# Antibody Fv design against a Campylobacter concisus sel1 repeat family protein

Target, sel1 repeat family protein: MKKSILFLAFAVLSLSANWDENMQNCINKSDAKACESFTKKLSSECENKDKTSCFLYADMLGRGLGVEKDMVRSYEIFKSLCENGSSEACYELATNICKETA

Starting Fv (heavy chain H: and light chain L:, each numbered sequentially): VH: QVQLVQSGAEVKKPGASVKVSCKASGYFGGIRTLNWVRQAPGQGLEWMGWIFTFLSPTNYAQKVQGRVTMTADTSTSTAYMDLRSLRSDDTAVYYCARNDGVIGGKLVKAIDVWGQGTTVTVSS VL: DIVMTQTPLSLSVTPGQPASISCKSSQSLLDDNGNTFLYWYLQKPGQPPQLLIYEASNRFSGVPDRFSGSGSGTDFTLKISRVEAEDVGIYYCMQAEDDPYTFGQGTKVEIK

Predicted starting complex, target first:
Amino acid sequence: MKKSILFLAFAVLSLSANWDENMQNCINKSDAKACESFTKKLSSECENKDKTSCFLYADMLGRGLGVEKDMVRSYEIFKSLCENGSSEACYELATNICKETA
Amino acid sequence: QVQLVQSGAEVKKPGASVKVSCKASGYFGGIRTLNWVRQAPGQGLEWMGWIFTFLSPTNYAQKVQGRVTMTADTSTSTAYMDLRSLRSDDTAVYYCARNDGVIGGKLVKAIDVWGQGTTVTVSS
Amino acid sequence: DIVMTQTPLSLSVTPGQPASISCKSSQSLLDDNGNTFLYWYLQKPGQPPQLLIYEASNRFSGVPDRFSGSGSGTDFTLKISRVEAEDVGIYYCMQAEDDPYTFGQGTKVEIK
């Protein structure tokens, strides 16, 4: 019983590393509809000022993953995040080929 | 042009640990996975696991489960693979390799960019 | 684990002649969304592997059109219409349908 419970807990933790069903299906199943649903969720969370969601949404915009590619909007979101203290976004601006709508 | 540059060769004794680094020349965070693949001398390729670099969930091959830790530091665009309790059959070239292709609005599960490899030799 | 079986394991080819490599998986690589998670790599001597074909039949960017992939389900083929000296190395198929990702044993291609 205890070994079975520990095994199930370990298996659940492995599966929960793919936290959102849409994110998991987008990444692990190459599911375009799941990518669209995940991107819509990220966009909504970004409008509600979640910095992690803004970062991921900007990434998906720049690559056209689950949303029509928009390198200008991607750059603007990363710039705003950088100006508001995100060191990760500042690194992205320095290295992202989308900067200056490049 | 994303390139993956790995740390230098390592010589270790059985029971030691090794930590291989993998630095990307471009954007490293976001929706990206990094795989670690090894190749023993004269042998084929063996997948060890992947890490989702931005949020850090990992998935390890059962053969190395419990001995390996994969981590990522998005602020320096660097990933690490730490393999502990080394054995002679861990002697191999270790590759980091990225999946970042997008076609038709979906992430293609192609491992498309490979590091140059890191030789780890485990000998008494 | 999904077992990937390549044939032949070694192939000697006269320059300019075709080559064909078979890869068989122990389970279907086709998912419910119509994706086929089968990939072909070439590892040239002293180099890391490089992607040739993704999702069974799609040529990766920069790969010459003499390389083509085909097959579905469990049976896959890589063809080289005219082998050149630069094509020497070990060819691997890989599946990414299920964890762990697994590779075939490799097919060594040489010029005779």

All structures and binding effects here were computed, and only experiments could confirm them.

## Contacts from CDR-H1 and CDR-H3

The first variant, H:Ile31Glu, replaced a side chain that lay against target Ile27, Leu56 and Leu65, while its backbone hydrogen-bonded to Asp59 and Arg63. Predicted binding was greatly reduced, and the starting design remained the parent sequence. The variant could not be placed reliably on the target. A carboxylate was probably costly to bury among hydrocarbon side chains, especially near Asp59.

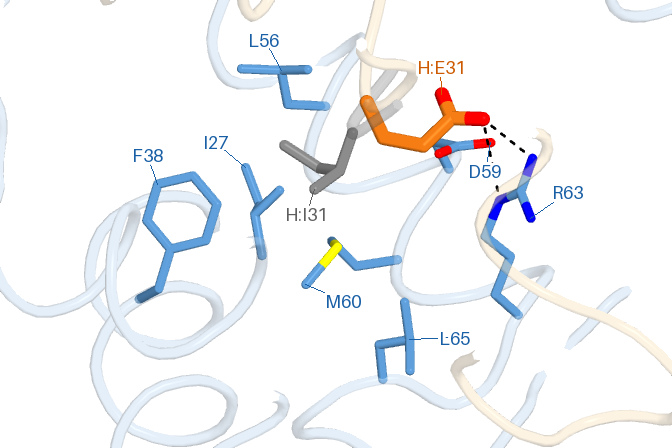
H:Ile31Glu near target Ile27, Leu56, Asp59, Arg63 and Leu65, with the old side chain gray, the new one orange and target residues blue. The close-ups each come from a single predicted structure, whose polar contacts are dashed; only those that persist from model to model count as bonds in the text.

H:Lys106Asn shortened a CDR-H3 residue that rested on target Ser30 and Ala32. The substitution reduced predicted binding and was dropped. No dependable binding geometry emerged, so the cause was uncertain, but lysine's long aliphatic stem or its positive charge may have mattered.

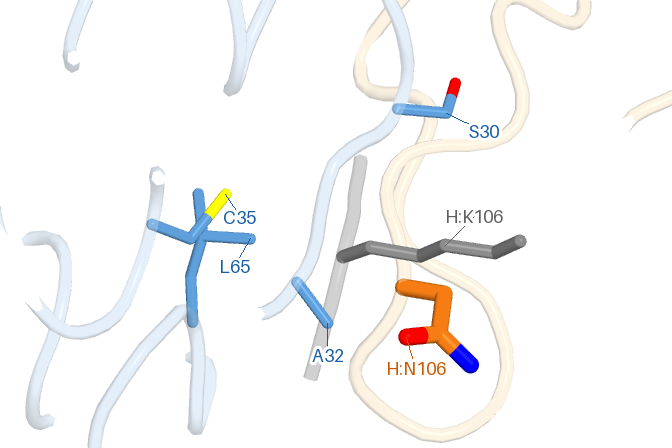
H:Lys106Asn, overlaid on the parent's pose, near target Ser30 and Ala32.

## CDR-L3 and the surface around target Met23

L:Glu97Arg reversed the charge of a CDR-L3 residue with no persistent target contact. Predicted binding improved, and this variant became the parent sequence. The arginine made no lasting contact either. Elsewhere, the H:Ala24 backbone gained a hydrogen bond to target Tyr91 and H:Leu55 met Met23, while L:Phe37 left Lys29. The contacts offered no direct explanation, although an effect on overall charge or loop shape was possible.

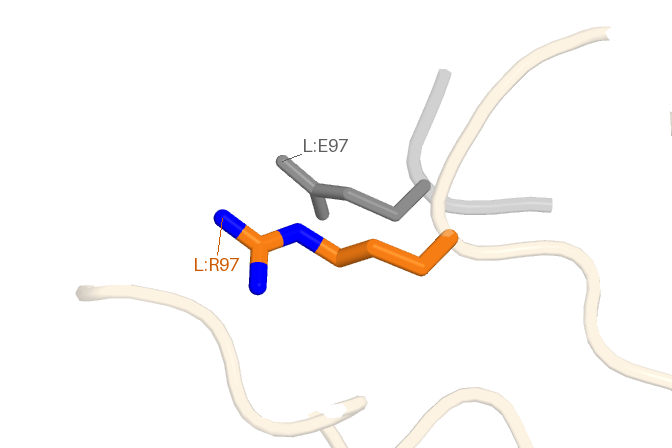
L:Glu97Arg, with no target residue close enough to be drawn.

In CDR-H2, H:Phe52Gln removed a ring that sat against target Trp19, Met23 and Ile27. With predicted binding improved again, the substitution was carried forward. The glutamine hydrogen-bonded to target Asn28, although H:Tyr27 lost its contact with Glu92, and H:Ile31 lost Leu65 and its bond to Asp59. An amide may have suited this boundary between nonpolar and polar surface better than a ring.

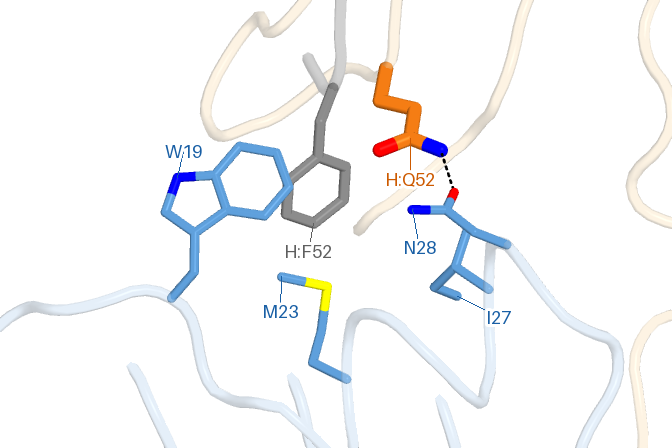
H:Phe52Gln beside target Trp19, Met23, Ile27 and Asn28.

## Edges of the heavy-chain interface

H:Phe28Ile altered a CDR-H1 residue that only grazed target Glu92. Predicted binding was essentially unchanged, so the parent sequence stayed. Isoleucine sat more closely against Glu92, but nonpolar contact with a charged residue probably offered little.

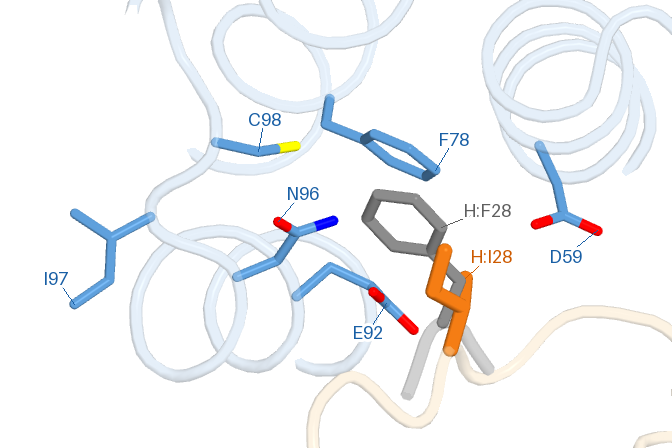
H:Phe28Ile near target Glu92 and Asn96.

H:Val102Leu enlarged a CDR-H3 side chain that leaned on target Leu65. It was set aside because predicted binding was reduced. Leucine reached Arg63 as well as Leu65, and CDR-H2 gained contacts with target Ala17, Met23 and Gln24, but H:Lys106 came away from Ala32. The longer side chain may have nudged CDR-H3 out of its preferred position.

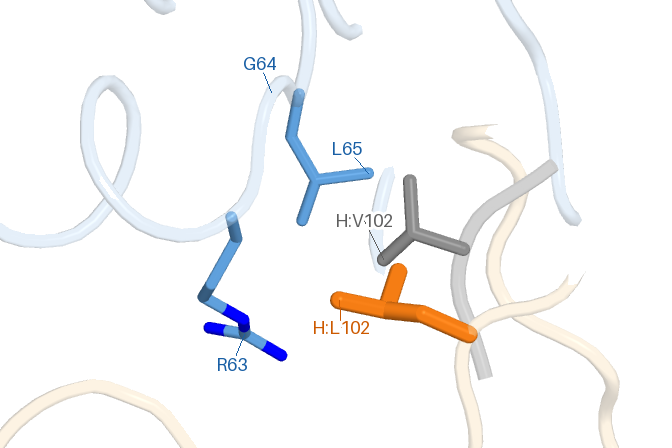
H:Val102Leu beside target Arg63, Gly64 and Leu65.

H:Lys106Asp put a negative charge in place of the lysine lying across target Ser30 and Ala32. Predicted binding was sharply reduced, and the variant was discarded. Its position on the target could not be established. Both asparagine and aspartate lacked lysine's reach and positive charge, and aspartate may also have been repelled by the target's Asp31 or Glu36.

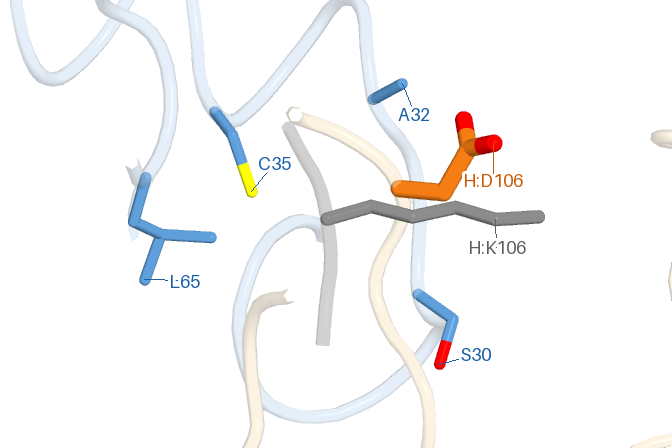
H:Lys106Asp, overlaid on the parent's pose, near target Ser30 and Ala32.

## The target helices bearing Ile27 and Leu56

H:Leu55Phe introduced a ring where the CDR-H2 leucine had just brushed target Trp19. This improved predicted binding and gave a new parent sequence. The phenylalanine settled against target Met23 and Leu56, probably covering hydrophobic surface that leucine had not held steadily.

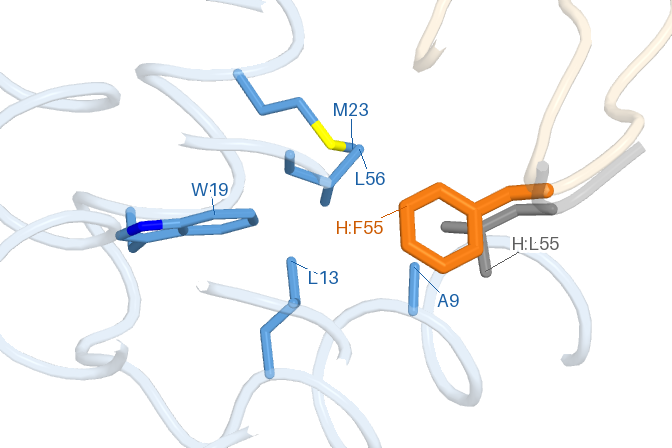
H:Leu55Phe among target Trp19, Met23 and Leu56.

H:Thr33Ile removed the hydroxyl from a CDR-H1 residue in faint contact with target Ile27. Predicted binding was reduced, and threonine was retained. Isoleucine made fuller contact with Ile27, but H:Leu107 lost its hold on Leu65. The added bulk may have disturbed the neighbouring loop, offsetting any local gain.

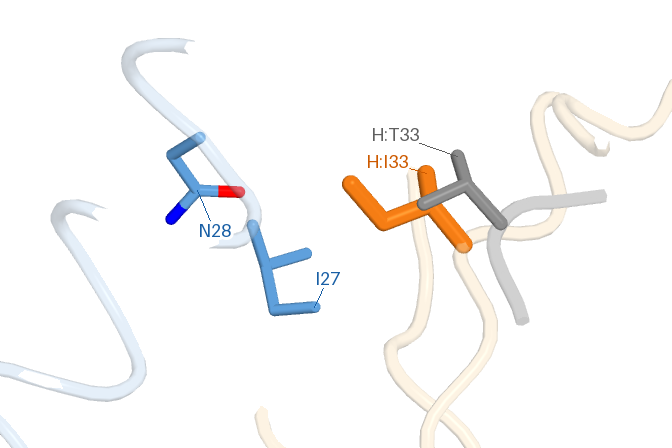
H:Thr33Ile beside target Ile27 and Asn28.

The next variant combined H:Gly30Ala + H:Arg32Tyr + H:Lys109Ala. H:Gly30 had only skimmed target Phe55, Leu56 and Asp59. H:Arg32 had formed a salt bridge with Asp59 while lying against the like-charged Arg63, and H:Lys109 had rested on Asn28 and hydrogen-bonded to its backbone. Together the substitutions improved predicted binding, and all three entered the parent sequence.

The Fv shifted on the target. H:Ala30 met Phe55 and made a backbone hydrogen bond to Asp59, while H:Tyr32 only lightly touched Ile27 and Arg63. H:Ala109 stayed against Asn28 and bonded to Ser30 through its backbone. H:Ile31 regained its bond to Asp59 but left Ile27, H:Thr33 replaced H:Gln52 as a hydrogen-bond partner of Asn28, and H:Phe55 left Met23. Relief of repulsion near Arg63 and closer backbone approach may have contributed, but no single substitution could be credited.

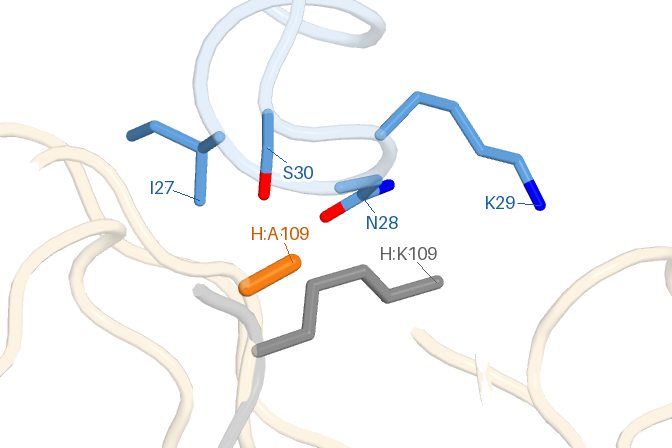
H:Lys109Ala near target Ile27, Asn28, Lys29 and Ser30.

## CDR-H3 and the target loops around Ser30 and Leu65

H:Asp100Ser + H:Val108Pro + L:Ala96Val changed both third CDR loops. The backbones of H:Asp100 and L:Ala96 had hydrogen-bonded to target Arg63 and Lys29, respectively, while H:Val108 had marginal contact with Ser30. Predicted binding was greatly reduced, and none of the substitutions was kept. No trustworthy complex was obtained. Loss of the negative charge near Arg63, backbone restriction by proline or crowding by valine could each have been responsible.

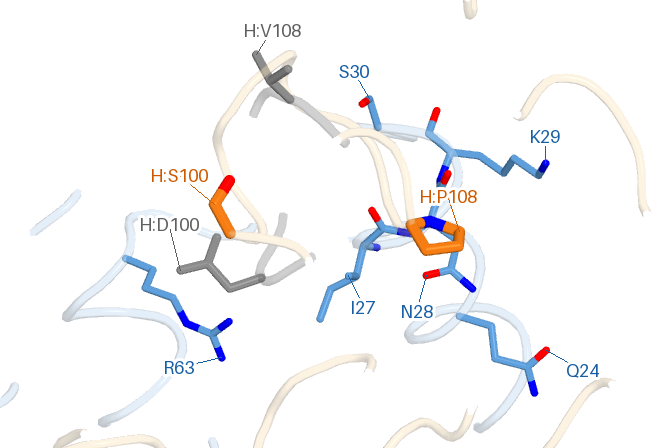
H:Asp100Ser + H:Val108Pro, overlaid on the parent's pose, near target Asn28, Ser30 and Arg63.

H:Val108Met lengthened the side chain at the fringe of target Ser30. It left predicted binding about unchanged and was not adopted. Methionine touched Ser30 just as lightly, and H:Ile31 recovered contact with Ile27. The position probably had room for a longer side chain but little to offer it.

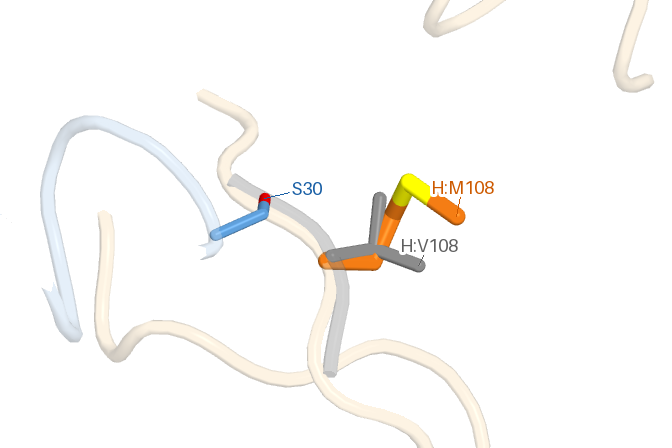
H:Val108Met beside target Ser30.

H:Leu107Tyr replaced a leucine nestled against target Ser30, Ala32 and Cys35. Because predicted binding was reduced, leucine stayed. Tyrosine kept Ala32 and Cys35, extended to Leu65 and Gly66, and hydrogen-bonded to the Gly66 backbone, while L:Glu55 gained a bond to Ser30. However, H:Gln52 lost its bond to the Met23 backbone and H:Val102 left Arg63. Accommodating the ring may have loosened other parts of the interface.

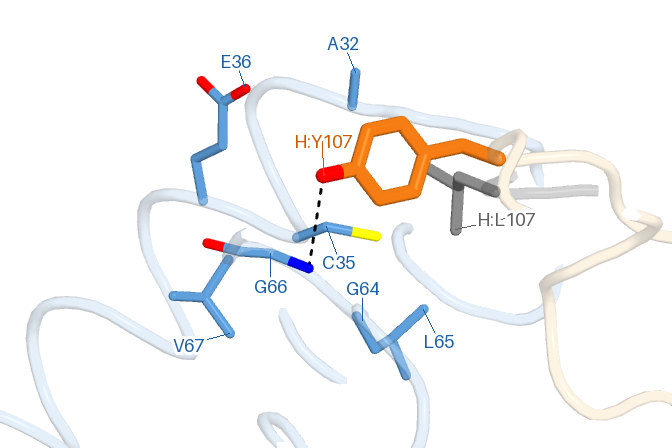
H:Leu107Tyr among target Ala32, Cys35, Leu65 and Gly66.

H:Gly105Asn added a side chain where glycine had scarcely reached target Arg63. Predicted binding remained effectively unchanged, as did the parent sequence. Asparagine hydrogen-bonded to target Lys69 and H:Tyr27 met Lys99, but L:Asn35 lost its bond to the Ser30 backbone. These gains and losses may have cancelled out.

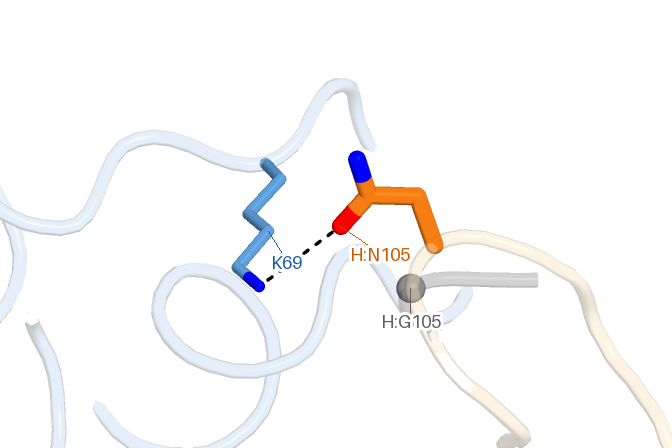
H:Gly105Asn beside target Lys69.

## CDR-H1 against target Phe38 and Leu56

H:Ile31Tyr replaced the isoleucine that by then lay against target Met23, Phe38 and Leu56, with backbone hydrogen bonds to Asp59 and Arg63. Predicted binding was reduced, and the substitution was rejected. Tyrosine preserved those bonds but traded Leu56 for Ile27. H:Phe55 regained Met23, whereas H:Gln52 lost its bond to the Met23 backbone and H:Pro57 left Gln24. Together with the glutamate result, this suggested a site suited to a compact, nonpolar side chain.

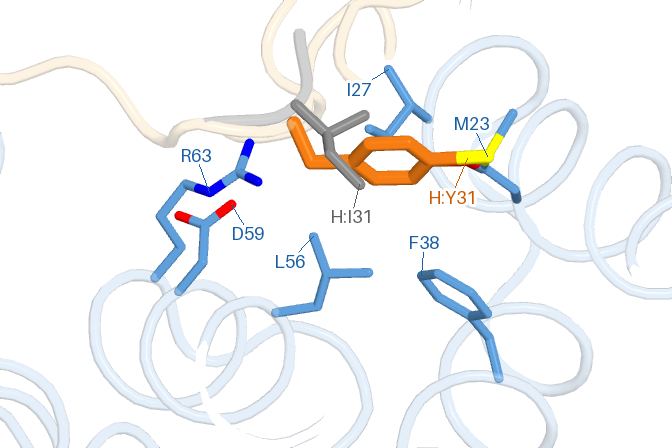
H:Ile31Tyr among target Met23, Ile27, Phe38 and Leu56.

## The resulting interface

The best design carried H:Gly30Ala + H:Arg32Tyr + H:Phe52Gln + H:Leu55Phe + H:Lys109Ala + L:Glu97Arg. Its predicted binding was greatly improved over the starting design, and its interface was modelled with confidence.

Final Fv: VH: QVQLVQSGAEVKKPGASVKVSCKASGYFGAIYTLNWVRQAPGQGLEWMGWIQTFFSPTNYAQKVQGRVTMTADTSTSTAYMDLRSLRSDDTAVYYCARNDGVIGGKLVAAIDVWGQGTTVTVSS VL: DIVMTQTPLSLSVTPGQPASISCKSSQSLLDDNGNTFLYWYLQKPGQPPQLLIYEASNRFSGVPDRFSGSGSGTDFTLKISRVEAEDVGIYYCMQARDDPYTFGQGTKVEIK

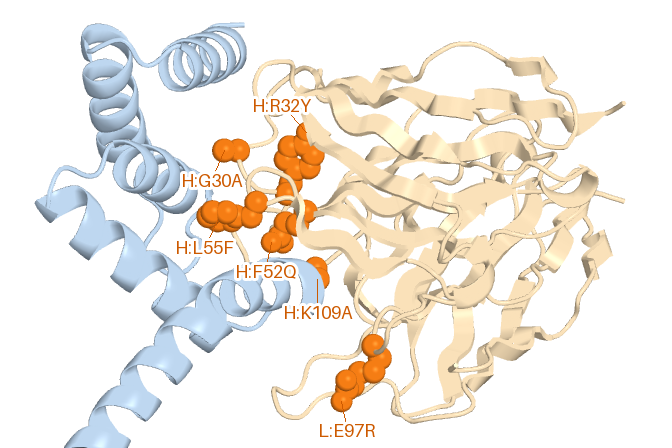
The final complex, with the target pale blue, the binder pale orange and side chains that differ from the start shown as orange spheres.

The predictions favored hydrophobic coverage of target Met23, Phe38, Phe55 and Leu56, provided by a compact isoleucine at H:31 and aromatic rings at H:54 and H:55. Alongside this patch, the target's Met23–Asn28 stretch suited polar partners, with H:Gln52 bonding to the Met23 and Gln24 backbone and H:Thr33 to Asn28.

Backbone hydrogen bonds secured both flanks in the model. H:Ala30, H:Ile31 and H:Asp100 engaged target Asp59 or Arg63, while H:Ala109, L:Ala96 and L:Arg97 engaged Lys29 or Ser30. In CDR-H3, the predictions preferred modest aliphatic side chains: valine at H:102 against target Arg63 and Leu65, and leucine at H:107 against Ala32 and Cys35.

The predictions argued against acidic residues at H:31 and H:106, against exchanging H:Lys106 for a short polar residue, and against extra bulk at H:31, H:33, H:102 or H:107. Larger side chains at those sites often gained a local contact while contacts elsewhere were lost.